# Tuning a minibinder against a DUF432 protein

The target is a DUF432 domain-containing protein from Nitrososphaerota, possibly just one domain of it. Its site consists of β-strands and neighboring loops, with both hydrophobic and charged side chains.

Target sequence: MPVKSNDVKIKLVPIPPLNHPAKRTNYVFLKLDKEIHLGENSAASIFVHCPIEIGIFLIYGDNHEPLDWVTCNPLNSRFGLYGSPDTGKLCKYAEVSLATDYDDSVSYVNAVMHIVIENTLSFAQTISKVIFPITDNNLYYKDSRSIIDGIKIIMKKRAAVNIAEVKPTLVDTEWATAPAWDKSITSIHNMEMTLE

Starting binder, 92 residues: MKKVLVSKSDLVKIKEIMEDIFDILENGGKVSDILEKIEELEQILNLPKSNPSSEHIVEFFPDENKVRIIYRFEGTTIIITMENGEVIVEEE

A model of the two together, with the target as the first chain:
Amino acid sequence: MPVKSNDVKIKLVPIPPLNHPAKRTNYVFLKLDKEIHLGENSAASIFVHCPIEIGIFLIYGDNHEPLDWVTCNPLNSRFGLYGSPDTGKLCKYAEVSLATDYDDSVSYVNAVMHIVIENTLSFAQTISKVIFPITDNNLYYKDSRSIIDGIKIIMKKRAAVNIAEVKPTLVDTEWATAPAWDKSITSIHNMEMTLE
Amino acid sequence: MKKVLVSKSDLVKIKEIMEDIFDILENGGKVSDILEKIEELEQILNLPKSNPSSEHIVEFFPDENKVRIIYRFEGTTIIITMENGEVIVEEE
């Protein structure tokens, strides 16, 4: 029997770009369209256009039930491989441009992401690839625009190996928080990448 | 874009590998299996050994019965496309 009231709502919100064409990973591989050259013992702060998808949620009471998703970016068919066969990761791949600030998103297509990069090594580094587990980053939206929690990348030496440690950095914003698309793990993870 | 010359026996091997990759992606198989298949393609095509500047991109179009491997190294791009069972290897 149909219900006559508005007990149930449909809501469209930004979600991580992990569903199209098939859900195979929680990792995103951002290929920067412009290399960042970062000298020894220095830091850089950049904004990038991180890809998103649009989640369709059923809202009733306090419940946000995921129904379906869509993509407004047809190039979202790509996966990138990072690392060796024994330790490698399949990632959702996107070539991304730099953004000027948090207001510089493309409605429905991307979220602006802040990335802080610190080079504590004694030699310069060139950065063009950023890999992180995007499910640890909250998405926020205002109207059709989106921003996402950032990351801090620290390049340092650990036990005679050069590494890049990646940690999420939470955004302080009054924008609405998008509901989680998948149930999250209760713990927060840091990520490390091996440098050459 | 130019086609890469590949022997008939190598094309058969490449096709089998591309079919395996498509099946792994379609069924949600292990990433390590995909990475092994990528290494096999590199060996058959005599591509440079993977290093931090190398990129391997997989484009998956299950509704078009299509999968594409894009290998980038030092300005060279090799593209391996399988669509409806037919394999083409190209260089940019």

The binder's first strand pairs with target residues S77 to L81 through backbone hydrogen bonds. Its first helix meets target R24, and its second lies against target L81, P85 and L90. All structures and binding outcomes here come from computation rather than experiment. Each candidate changes binder residues in the running best, initially the starting design.

## 1. S7→L/F60→Y

S7→L/F60→Y comes out far behind in the prediction. Loop position 7 makes no lasting target contact with either side chain. On the first strand, tyrosine still rests against target P21 but loses phenylalanine's backbone hydrogen bond to target S77. The added hydroxyl may disturb strand pairing, although the two changes cannot be separated.

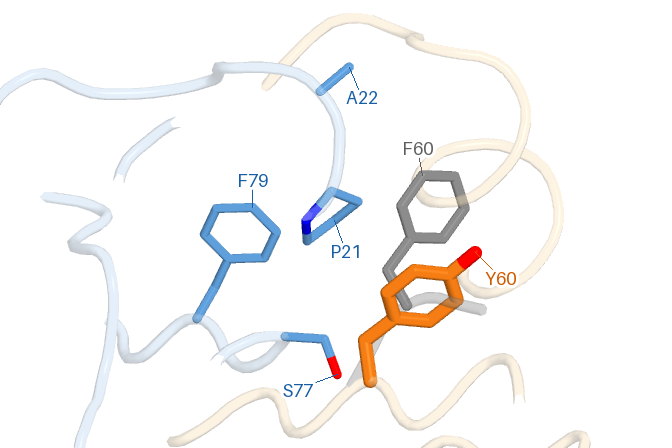
F60→Y near target P21, A22, S77 and F79, with the old side chain gray, the new one orange and target residues blue. In every panel, a dashed line is a polar contact in that particular model; some don't hold up in repeat predictions, and the text doesn't count them.

## 2. S32→F/F60→V

The pair S32→F/F60→V is predicted to be harmful. Position 32, in the second helix, gives up a faint contact with target P85. Valine preserves the contact with target P21 and the bond to target S77, but binder F61 slips off that serine. Valine may be too small here, though either change could be responsible.

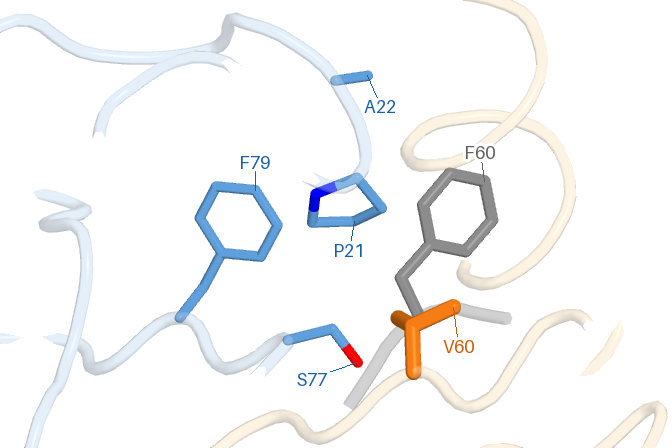
F60→V beside target P21, A22, S77 and F79.

## 3. V58→I

V58→I comes out ahead in the prediction and becomes the running best. This first-strand position keeps its backbone hydrogen bond to target F79 and gains no contact. Isoleucine shares valine's strand-favoring branched shape, and its extra carbon may fill space better.

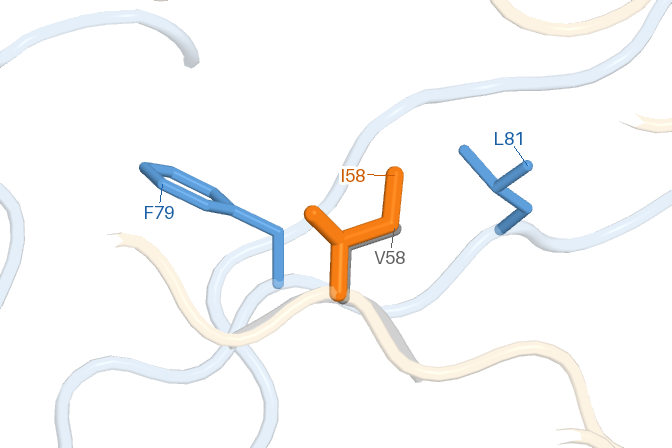
V58→I with target F79 and L81.

## 4. I34→M/F60→R

I34→M/F60→R is predicted to be harmless but brings no gain, so it is set aside. In the second helix, methionine firms up a marginal contact with target L90. Arginine loses touch with target A22, but retains the target P21 contact and strand pairing while adding hydrogen bonds to target S77 and the backbone of target H20. Its long chain may stand in for the ring. Elsewhere, binder S54 loses its hydrogen bond to target K129.

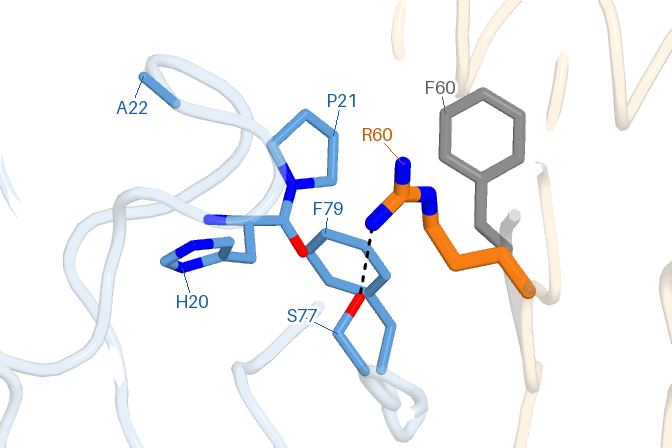
F60→R among target H20, P21, A22, S77 and F79.

## 5. V31→F

With V31→F, the prediction comes out level, and valine stays. This second-helix position originally leans on target L90, whereas the ring also reaches target L81, P85, G88 and K89. A wider footprint need not improve predicted binding.

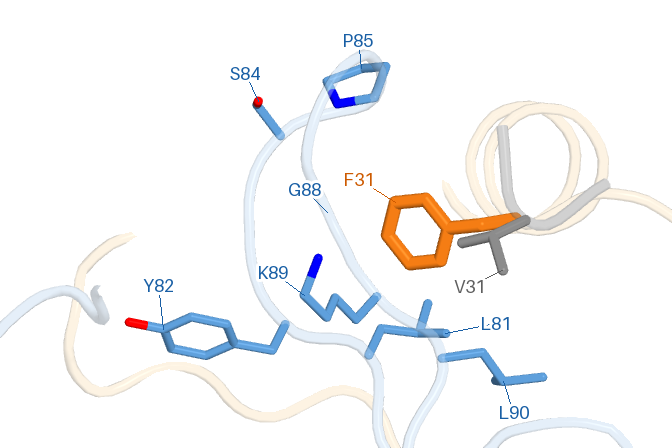
V31→F near target L81, P85, G88, K89 and L90.

## 6. I38→Y/F61→D

I38→Y/F61→D falls behind in the prediction. Tyrosine reaches from the second helix to target L81, where isoleucine has no stable contact in the running best. On the first strand, aspartate loses phenylalanine's contact with target S77. Aspartate generally suits strands poorly, a plausible cost, but the bulky tyrosine may also contribute.

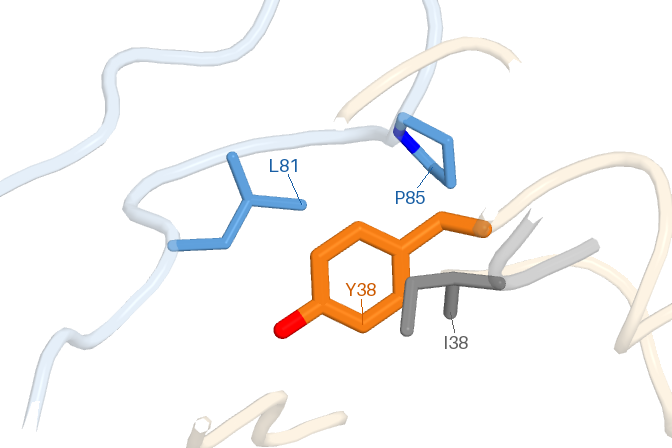
I38→Y beside target L81 and P85.

## 7. I58→N/P62→Q

Together, I58→N/P62→Q are predicted to be very harmful. Beforehand, binder I58 pairs with target F79 and binder loop residue P62 grazes target P21. Afterward, the binder cannot be placed reliably, so its contacts are unknown. A polar residue at 58 or the loss of a rigid proline could unsettle the pairing strand.

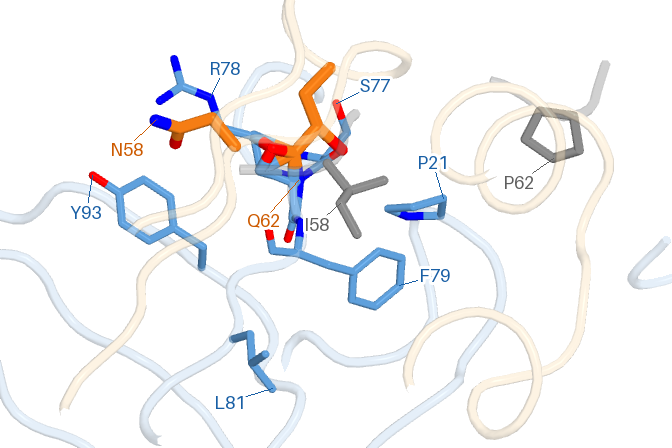
I58→N/P62→Q with target P21, S77, R78, F79, L81 and Y93.

## 8. E59→Y/F60→S

The prediction puts E59→Y/F60→S far behind. Tyrosine still lies against target R78 but cannot replace glutamate's salt bridge. Serine gives up the contacts with target P21 and A22 and the backbone bond to target S77. Either loss on the first strand could explain the result.

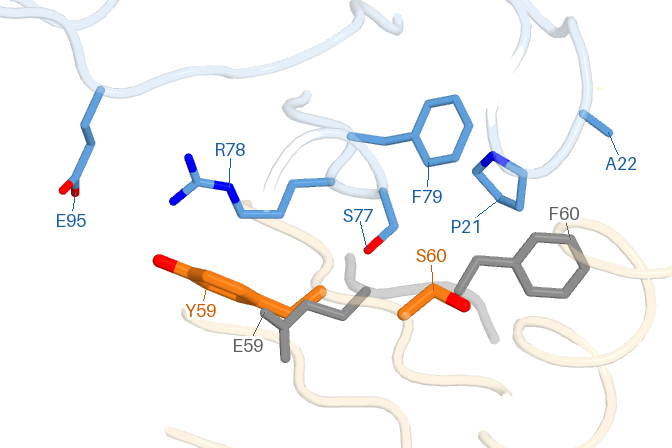
E59→Y/F60→S near target P21, A22, S77 and R78.

## 9. I57→E

I57→E is predicted to be strongly harmful. Isoleucine on the first strand nestles against target R78 and Y93. Glutamate forms a salt bridge with the former and a hydrogen bond with the latter, but also approaches negatively charged target E95. Binder P52 and S54 lose their hydrogen bonds to target K129. Repulsion and the cost of removing water from a charge probably outweigh the new bonds.

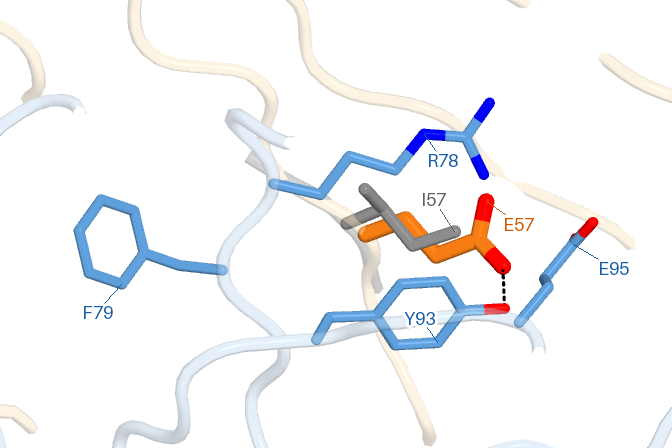
I57→E among target R78, F79, Y93 and E95.

## 10. E59→L

On its own, E59→L comes out far behind in the prediction. Leucine maintains contact with target R78, but the salt bridge disappears. With no other contact altered, this suggests that the negative charge is what matters at this strand position.

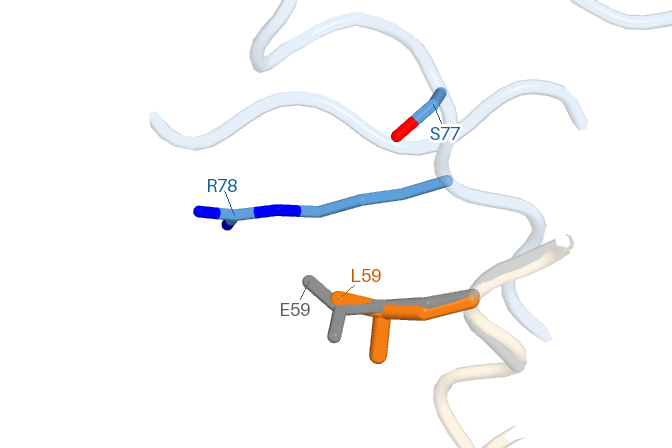
E59→L beside target S77 and R78.

## 11. N27→T

N27→T is predicted to be harmless, without benefit, and is not kept. Both small polar residues only brush target R24 from the first helix, so the exchange presumably matters little to the interface.

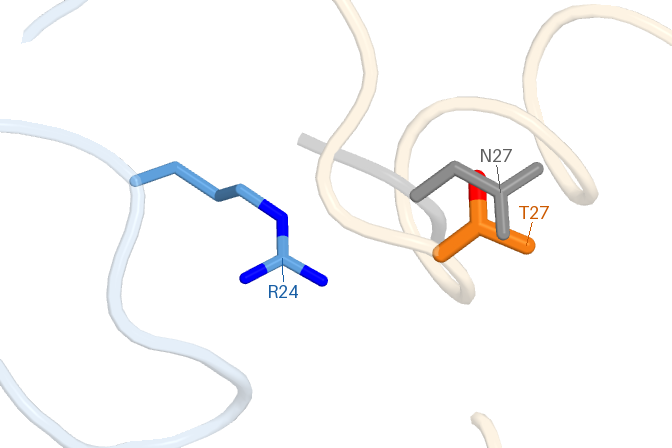
N27→T near target R24.

## 12. F61→I/I70→L

F61→I/I70→L is predicted to be helpful, and both changes join V58→I in the running best. Isoleucine touches target S77 more lightly than phenylalanine does, while position 70, on the second strand, has no persistent target contact either way. Binder R68 now sits near like-charged target R78. These contacts do not explain the gain, which might arise within the binder's own fold.

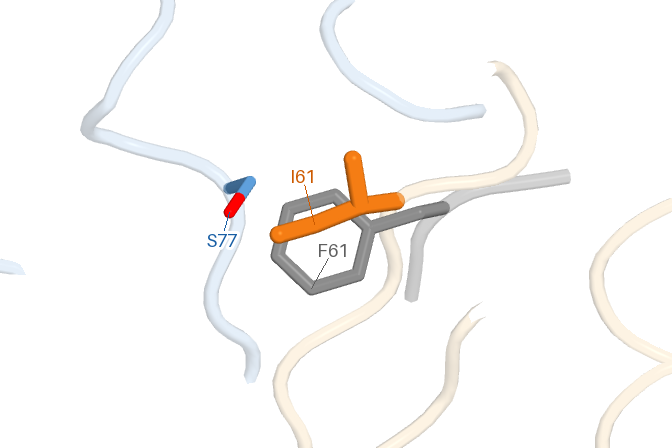
F61→I beside target S77.

## 13. F60→Y/I61→D

F60→Y/I61→D comes out behind in the prediction. Tyrosine keeps contact with target P21 but loses target A22 and, as in candidate 1, the backbone bond to target S77. Aspartate drops isoleucine's light contact with that serine. Both new residues have appeared in trailing candidates before, but neither is tested alone.

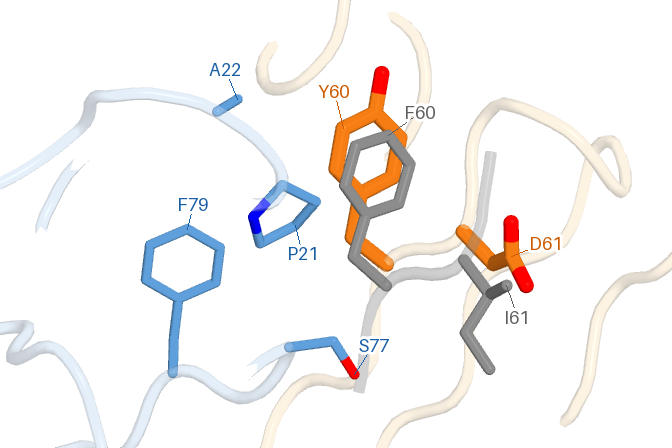
F60→Y/I61→D with target P21, A22, S77 and F79.

## 14. L35→I

L35→I draws level in the prediction, so leucine remains. Both isomers sit against target L81 and P85 from the second helix, and isoleucine also reaches target G88. This patch appears to accept either hydrophobic shape.

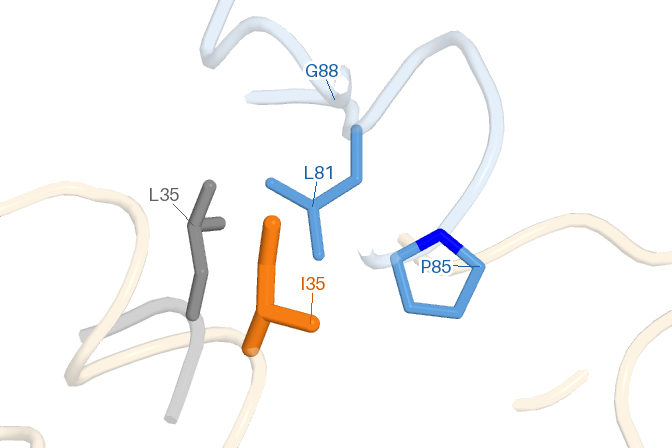
L35→I near target L81, P85 and G88.

## 15. G28→A/I61→V

The combination G28→A/I61→V is predicted to be harmless and leaves the running best unchanged. Loop position 28 still skims target R24, as strand position 61 does target S77. Binder H56 gains contact with target P85, to no evident advantage. These marginal positions seem to tolerate conservative changes.

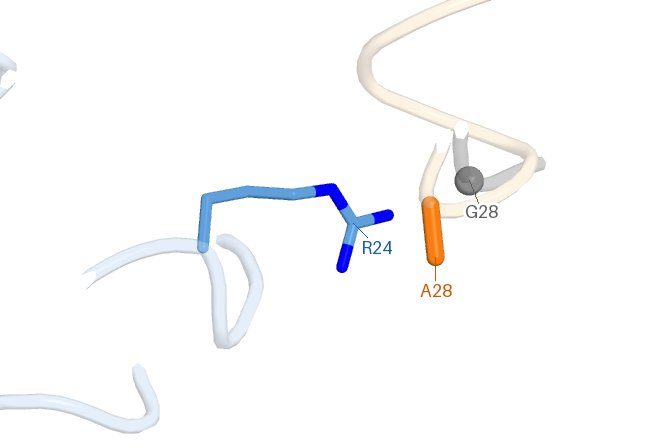
G28→A beside target R24.

## 16. E39→K/E59→D

E39→K/E59→D comes out ahead in the prediction, and both changes are kept. In the second helix, glutamate only grazes target P85, whereas lysine lies against it and forms a salt bridge with target D86. The shorter aspartate at 59 preserves the salt bridge to target R78. Binder S50 also gains a hydrogen bond to the backbone of target G83, and binder P52 meets target Y82. Charge reversal at 39 is a plausible explanation, but the credit belongs to the pair.

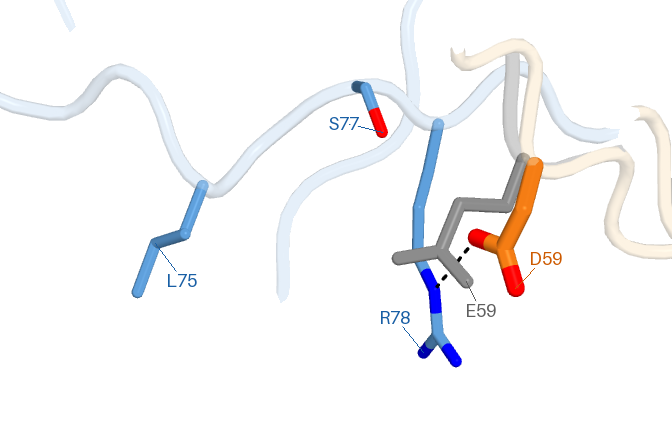
E59→D with target L75, S77 and R78.

## The final design and what the target favors

The best design overall is candidate 16, which carries E39→K/V58→I/E59→D/F61→I/I70→L and comes out far ahead of the start in the prediction, with a confidently modelled interface.

Final sequence: MKKVLVSKSDLVKIKEIMEDIFDILENGGKVSDILEKIKELEQILNLPKSNPSSEHIIDFIPDENKVRILYRFEGTTIIITMENGEVIVEEE

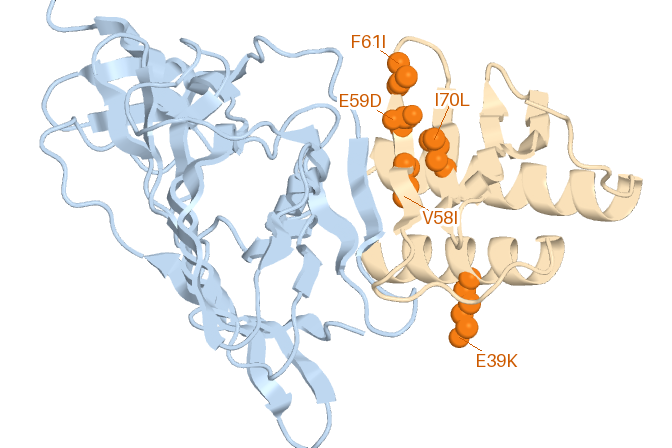
The final complex, with the target pale blue, the binder pale orange and side chains that differ from the start as orange spheres.

The predictions favor a binder strand whose positions 56, 58 and 60 pair with target L81, F79 and S77. Along it, they prefer hydrophobic isoleucine at 57 and 58 and an acidic residue at 59 facing target R78. Position 60 appears to suit a large side chain that reaches target P21 and preserves pairing, as phenylalanine and arginine do.

Around that strand, the favored design sets hydrophobic binder residues 31, 35 and 38 against target L81, P85 and L90. Binder K39 faces target D86, and binder E55 faces target K31 and K129. Isoleucine at 61 and leucine at 70 are favored as a pair.

The clearest changes to avoid are placing glutamate at 57 and removing the charge at 59. On the less certain evidence of paired changes, the predictions also disfavor asparagine at 58, aspartate at 61, and tyrosine, valine or serine at 60.